Editing a minibinder against a Rhizobium aldehyde-activating protein

Target, the aldehyde-activating protein (possibly one domain of it): MTRLATCCCGELSATTNGPPAMVALCNCRSCQRRTGSAFGVAVLFNSENVQCAGEAKGYTRAGDSGHDVTFNFCPGCGTTVYWMPDAYPGFTAVGLGCFEDPSGLEPETVVYGRLQHPWVKLQAG

Starting binder, 80 residues: GREYERNLVFRNKEGLIVEATIKYDEEKESQEEIKQKIAKFFREYKKEFSKEKMIEALEEVFGDMYDILEFLFALREAFQ

A model of the two together, with the target as the first chain:
């Protein structure tokens, strides 16, 4: 199955092939800030199964391990579409909300649940 | 080479703390070998601790999901 993920304006994209390696919902503060939302949902693929197109700009930060994560966003509209964590190389994460058709991409794992907003009720995990 | 030592702290049903150390070397071991090593460790404790408790222990050590991804893959393997 081939899926298309795009930024808001459509100029930055990621095409994915096959099933994800993992779908994770993260409640950590970094994921909340990155998305400007109650949590983030990362759809992880082996990088060989992701083809990116369009101009991206990178934002790099270190995690607690000292390994970097670089988030790729559209310079025109600001949407972060995909990122590669150095702590687990060979994998590319794509933002769930960027998929044209996210059906079947339900989180199997929920992390940092202690930071979940009390008004959120999840049926995932 | 990047040699890693990961210390996990679990609390059992009686409130006792169990500490465990997992060592691996990313330059000498493949990603799959590291995953299986971590999964074997989790299997040894899965009668004592739920998957959720193991995730909580990881979250106390790391503030970032991307630092715990290798453990999340290993947990999935261990609980299959």
């Amino acid at each position: 199955m081939t899926r298309l993920a795009t930024c808001c304006c459509g100029e930055l994209s990621a095409t994915t092939n096959g099933p994800p390696a993992m779908v994770a919902l993260c409640n950590c503060r970094s994921c909340q800030r990155r998305t400007g939302s109650a949590f983030g949902v990362a759809v992880l693929f082996n990088s060989e199964n992701v083809q990116c197109a369009g101009e991206a700009k990178g934002y790099t930060r270190a995690g607690d391990s000292g390994h970097d994560v670089t988030f790729n966003f559209c310079p025109g509209c600001g949407t972060t579409v995909y990122w590669m964590p150095d702590a687990y190389p060979g994998f590319t994460a794509v933002g769930l909300g960027c998929f044209e058709d996210p059906s079947g991409l339900e989180p199997e794992t929920v992390v940092y649940g202690r930071l979940q907003h009390p008004w959120v009720k999840l049926q995932a995990g | 080479g990047r040699e890693y030592e990961r210390n996990l702290v679990f609390r059992n049903k009686e409130g006792l703390i169990v500490e465990a150390t997992i060592k691996y070397d990313e330059e000498k071991e493949s990603q799959e070998e590291i995953k299986q090593k971590i999964a074997k460790f989790f299997r040894e404790y899965k009668k004592e601790f739920s998957k959720e408790k193991m995730i909580e222990a990881l979250e106390e050590v790391f503030g970032d999901m991307y630092d715990i991804l290798e453990f999340l893959f290993a947990l999935r393997e261990a609980f299959q």

The binder's third helix lies across a largely nonpolar target surface that includes Met22, Leu44, Trp83, Tyr88, Phe91 and Val111. Nearby, target Arg61, Ser65, His67, Glu108 and Arg114 offer polar partners. All structures and outcomes here are computed from predicted models of the interface, and none is measured. Each candidate is compared with the template, the best design so far.

1. Q: What would you expect if E59Q were applied to the binder? A: Expect weaker binding, likely. Binder Glu59, in helix 2, forms a salt bridge with target Arg114. Glutamine still lies against target Val111 and Tyr112 and hydrogen-bonds to the Tyr112 backbone, but the bridge goes, and binder Leu72 leaves target Thr109. Nothing replaces these contacts, which may explain the drop.

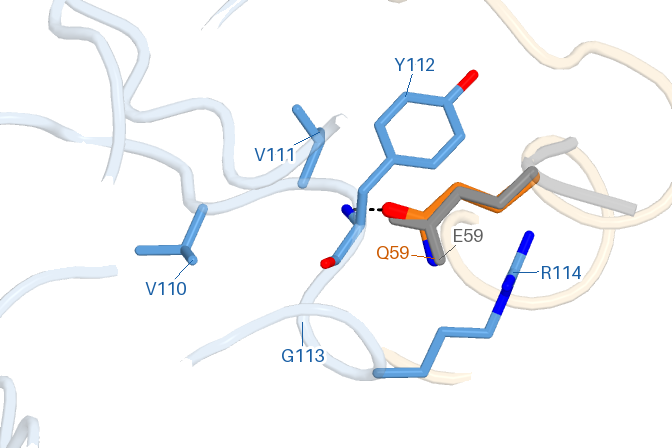
E59Q near target Val111, Tyr112 and Arg114, with the old side chain gray, the new one orange and target residues blue. The close-ups each come from a single predicted structure, whose polar contacts are dashed; the text follows the consensus of the predictions, so the two can differ.

2. Q: Would R2Q with Q31Y tighten or loosen the grip on the target? A: Loosen it, the prediction says. Binder Arg2, in a loop, hydrogen-bonds to target His67, whereas glutamine finds no lasting partner. In helix 1, binder Gln31 touches target Tyr88 and bonds to the Pro89 backbone, while tyrosine only rests against Pro89. Each edit removes a hydrogen bond, so either could be responsible.

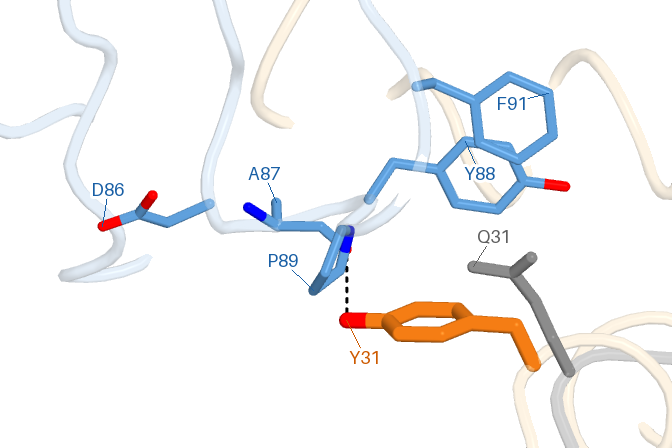
Q31Y near target Tyr88 and Pro89.

3. Q: Should L69A be considered a gain-of-binding variant? A: No, it is predicted to lose binding. Binder Leu69 reaches from helix 3 to target Leu44 and Tyr88, which alanine only grazes. Binder Tyr66 also loses its hydrogen bond to target Trp83 and its contact with Pro85. New contacts elsewhere apparently cannot make up for an underfilled hydrophobic patch.

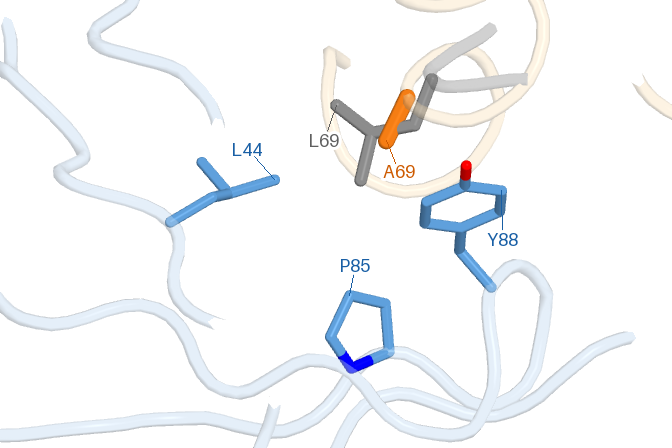
L69A near target Leu44, Pro85 and Tyr88.

4. Q: Verdict on E59H? A: Neutral, as modelled, and the template stays. Histidine keeps the contacts with target Val111 and Tyr112 but gives up the salt bridge to Arg114. Binder Glu60 now pairs with that arginine, and binder Ile68 reaches target Val111. This compensation may be why histidine fares better than glutamine.

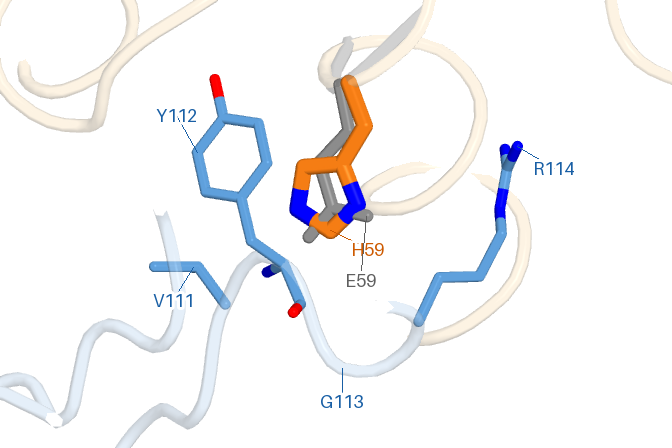
E59H near target Val111, Tyr112 and Arg114.

5. Q: What would you expect from Y4S? A: Expect roughly unchanged binding, so the edit is not kept. Binder Tyr4, on strand 1, hydrogen-bonds to target His67, while the shorter serine makes no consistent contact. That bond seems dispensable by itself.

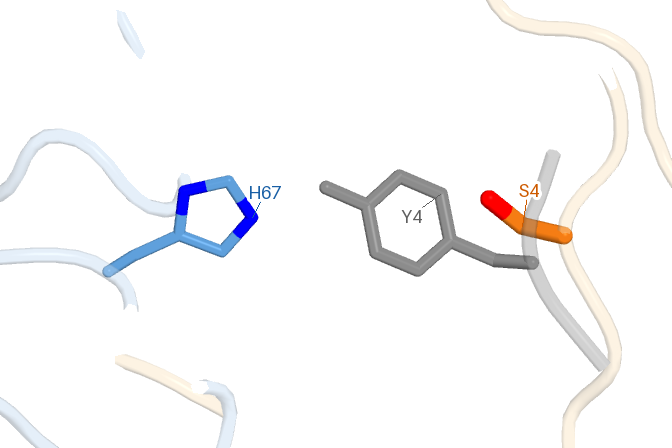
Y4S near target His67.

6. Q: Would L72F tighten or loosen the grip? A: Loosen it, in the model. In helix 3, binder Leu72 nestles against target Met22, Thr109 and Val111. Phenylalanine touches the same residues, so the contacts do not explain the loss. A rigid ring may fit less comfortably than a branched side chain.

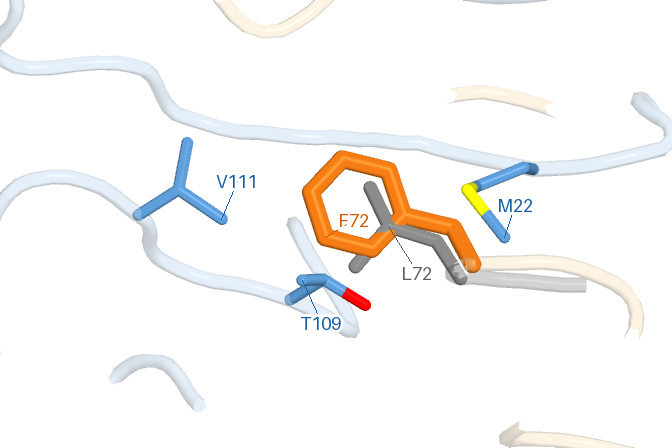
L72F near target Met22, Thr109 and Val111.

7. Q: Should D64L with D67E be considered a gain-of-binding variant? A: No, predicted binding falls sharply. In the template, binder Asp64, in the loop before helix 3, forms a salt bridge with target Arg61. Binder Asp67 hydrogen-bonds to the target loop at Asp64 and Ser65. The candidate cannot be placed reliably, so its contacts are unknown. Removing one charge or lengthening the other side chain could upset this polar network, but the effects cannot be separated.

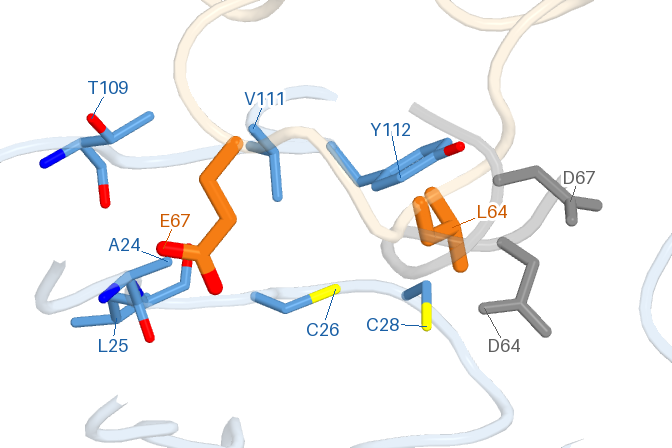
D64L and D67E laid onto the template's pose, with target Cys26, Val111 and Tyr112.

8. Q: Verdict on L69N? A: Strongly detrimental, by prediction. No trustworthy bound arrangement emerges. Asparagine puts a polar amide where binder Leu69 meets target Leu44 and Tyr88, and burying an amide without partners is costly. Together with L69A, this suggests a need for both bulk and nonpolar character.

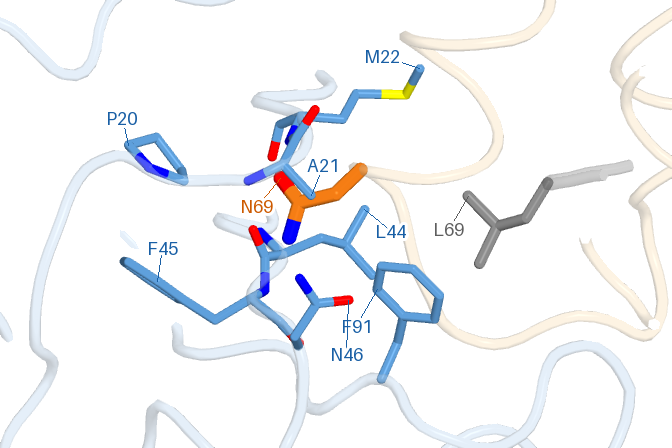
L69N laid onto the template's pose, with target Met22, Leu44 and Phe91.

9. Q: What would you expect if Y66V were applied? A: Expect about the same binding, with no change of template. Binder Tyr66, in helix 3, touches target Val69, Phe71, Trp83 and Pro85 and hydrogen-bonds to Trp83. Valine retains only Val69 and Pro85. New packing, including binder Asp64 against target Cys28 and Ser30, may compensate, or the ring may contribute less than its contacts suggest.

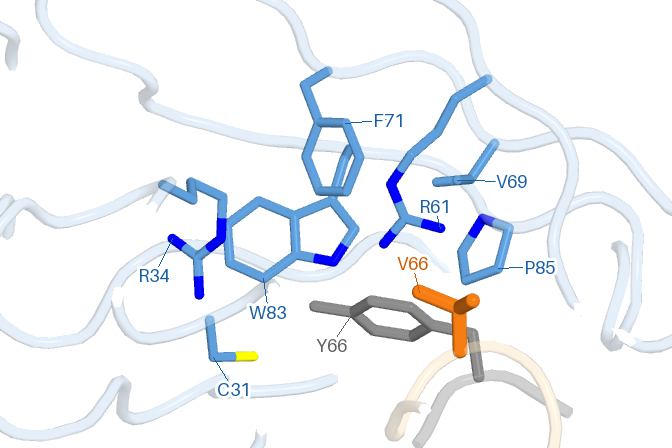
Y66V near target Val69, Phe71, Trp83 and Pro85.

10. Q: Would E59D tighten or loosen the grip? A: Tighten it, as computed, and this candidate becomes the template. Aspartate preserves the contacts with target Val111 and Tyr112 without bridging to Arg114, while binder Ile55 gains contact with Val111. A bridge from position 59 therefore appears unnecessary. The shorter acid may let helix 2 settle better while keeping negative charge near the arginine.

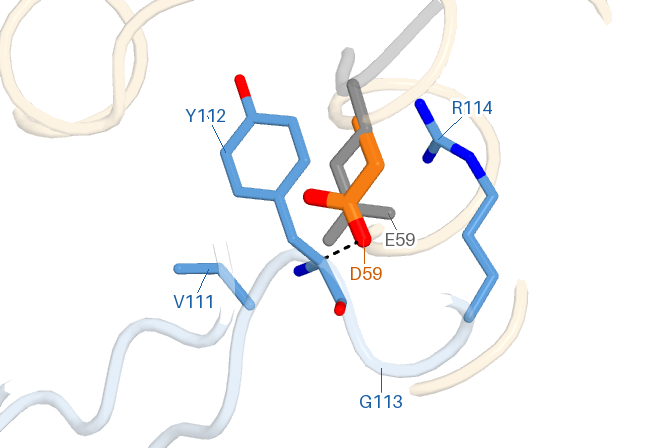
E59D near target Val111, Tyr112 and Arg114.

11. Q: Should L72W be considered a gain-of-binding variant? A: No, it loses modelled binding. Like binder Leu72, tryptophan touches target Met22 and Thr109, but it trades Val111 for Glu108. Both aromatic replacements do worse than leucine, suggesting that this spot suits a smaller, aliphatic side chain.

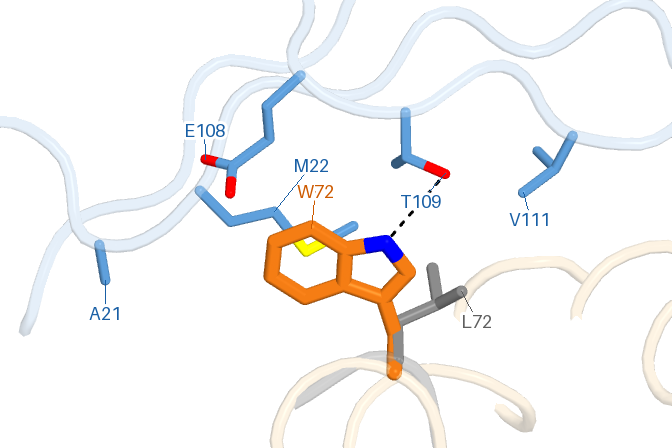
L72W near target Met22, Glu108, Thr109 and Val111.

12. Q: Verdict on I68M? A: Beneficial in the prediction, and it joins E59D in the template. Binder Ile68, in helix 3, touches target Tyr112, whereas methionine spans both Val111 and Tyr112. Binder Met65 also gains target Ala24. The longer, flexible side chain probably covers this nonpolar surface better, outweighing some lost packing at target Gly63 and Glu108.

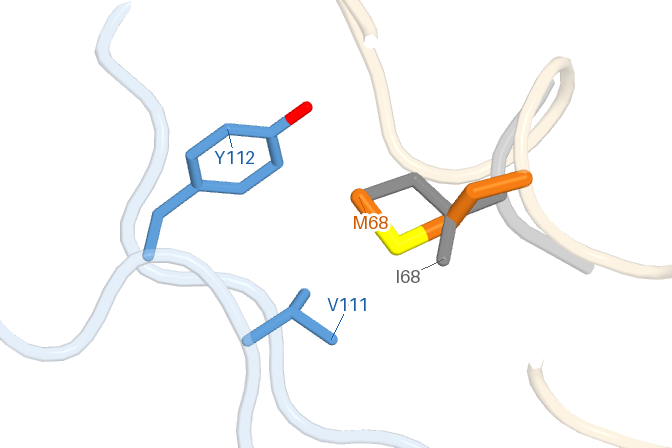
I68M near target Val111 and Tyr112.

13. Q: What would you expect from E26R? A: Expect little change in binding, and the template stands. Binder Glu26, in a loop, hydrogen-bonds to target His67, and so does arginine. Histidine can donate or accept a hydrogen bond, which may explain why reversing the charge matters so little.

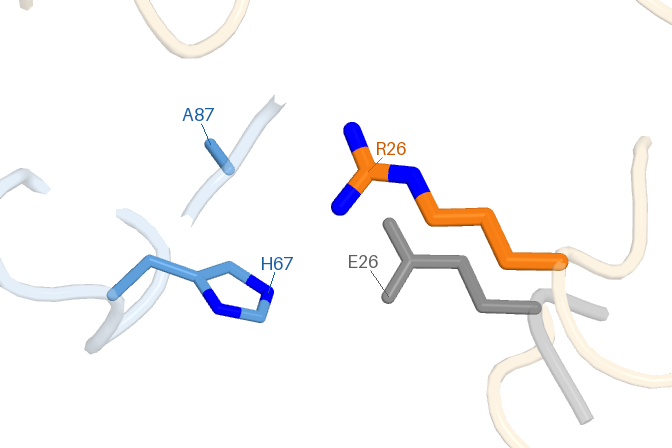
E26R near target His67 and Ala87.

14. Q: Would E70I with R76K tighten or loosen the grip? A: Tighten it, the model says, and both helix 3 edits enter the template. Binder Ile70 meets target Tyr88 as glutamate did, but offers the ring a wholly nonpolar side chain. Binder Lys76 keeps arginine's bond to the target Ala21 backbone and its salt bridge with Glu108, and adds packing against Met22 and Glu108. Either edit or both may supply the gain, which comes despite binder Arg2 releasing target His67.

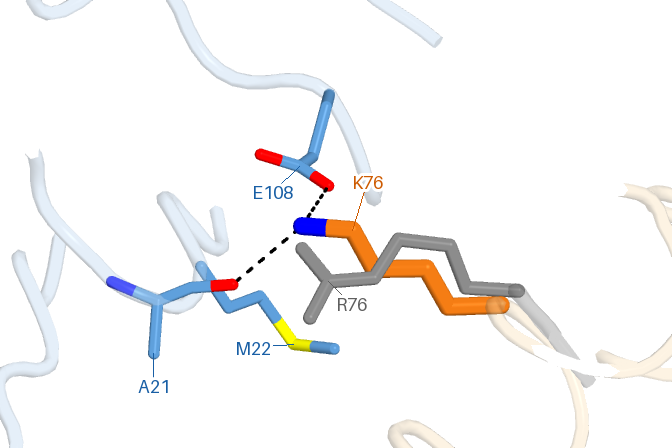
R76K near target Ala21, Met22 and Glu108.

15. Q: Should D67F with F73V be considered a gain-of-binding variant? A: No, it is predicted to bind far more weakly. Binder Phe67 lies against the target loop around Gly63 and His67 but lacks aspartate's hydrogen bonds to target Asp64 and Ser65. Further along helix 3, binder Phe73 covers target Ala21, Met22, Tyr88 and Phe91, while valine reaches only Tyr88. Polar anchoring and hydrophobic coverage suffer together, so neither edit can be blamed alone.

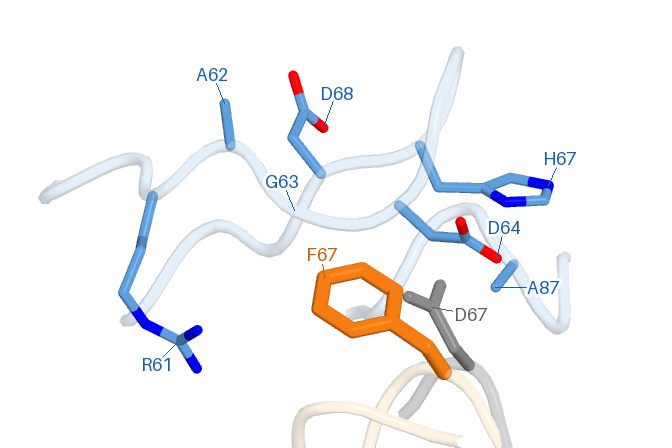
D67F near target Gly63, Asp64, His67 and Asp68.

16. Q: Verdict on Y66Q? A: Neutral, by prediction, so tyrosine stays. Binder Gln66 still touches target Val69 and Pro85 and hydrogen-bonds to Trp83, but loses the ring's packing against Phe71 and Trp83. As with valine, an aromatic side chain appears optional here.

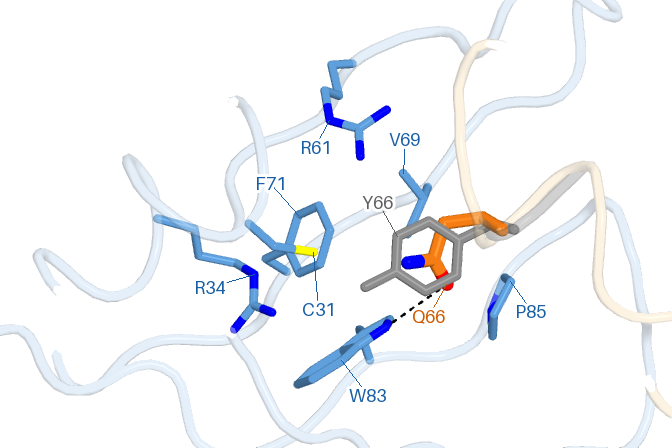
Y66Q near target Val69, Phe71, Trp83 and Pro85.

The best design overall carries E59D, I68M, E70I and R76K. It is predicted to bind far better than the start, with a confidently modelled interface.

Final binder: GREYERNLVFRNKEGLIVEATIKYDEEKESQEEIKQKIAKFFREYKKEFSKEKMIEALDEVFGDMYDMLIFLFALKEAFQ

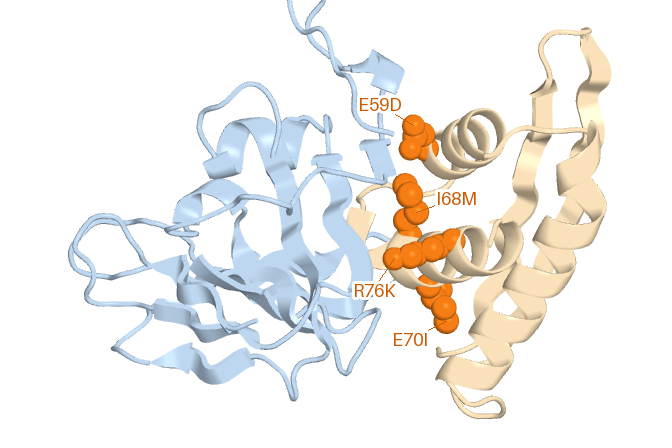
The final complex, with the target pale blue, the binder pale orange and side chains that differ from the start as orange spheres.

What does this target want? The predictions favor a nonpolar face on binder helix 3, with leucine at 69 against target Leu44 and Tyr88, leucine at 72 against Met22, Thr109 and Val111, and methionine at 68 across Val111 and Tyr112. Binder Ile70 and Phe73 extend that face, though the evidence for each comes from paired edits.

Around this core, the models favor a short acid at binder position 59, with binder Glu60 pairing with target Arg114 in the final design. They also support, again through paired edits, binder Asp64 facing target Arg61, binder Asp67 bonding to the target's Ser65 loop, and binder Lys76 beside target Glu108. Binder positions 4, 26 and 66 tolerate the replacements tried.

The predictions argue against a small or polar residue at binder position 69, an aromatic ring at 72 and glutamine at 59. They also disfavor the pair R2Q with Q31Y and, more strongly, D64L with D67E and D67F with F73V.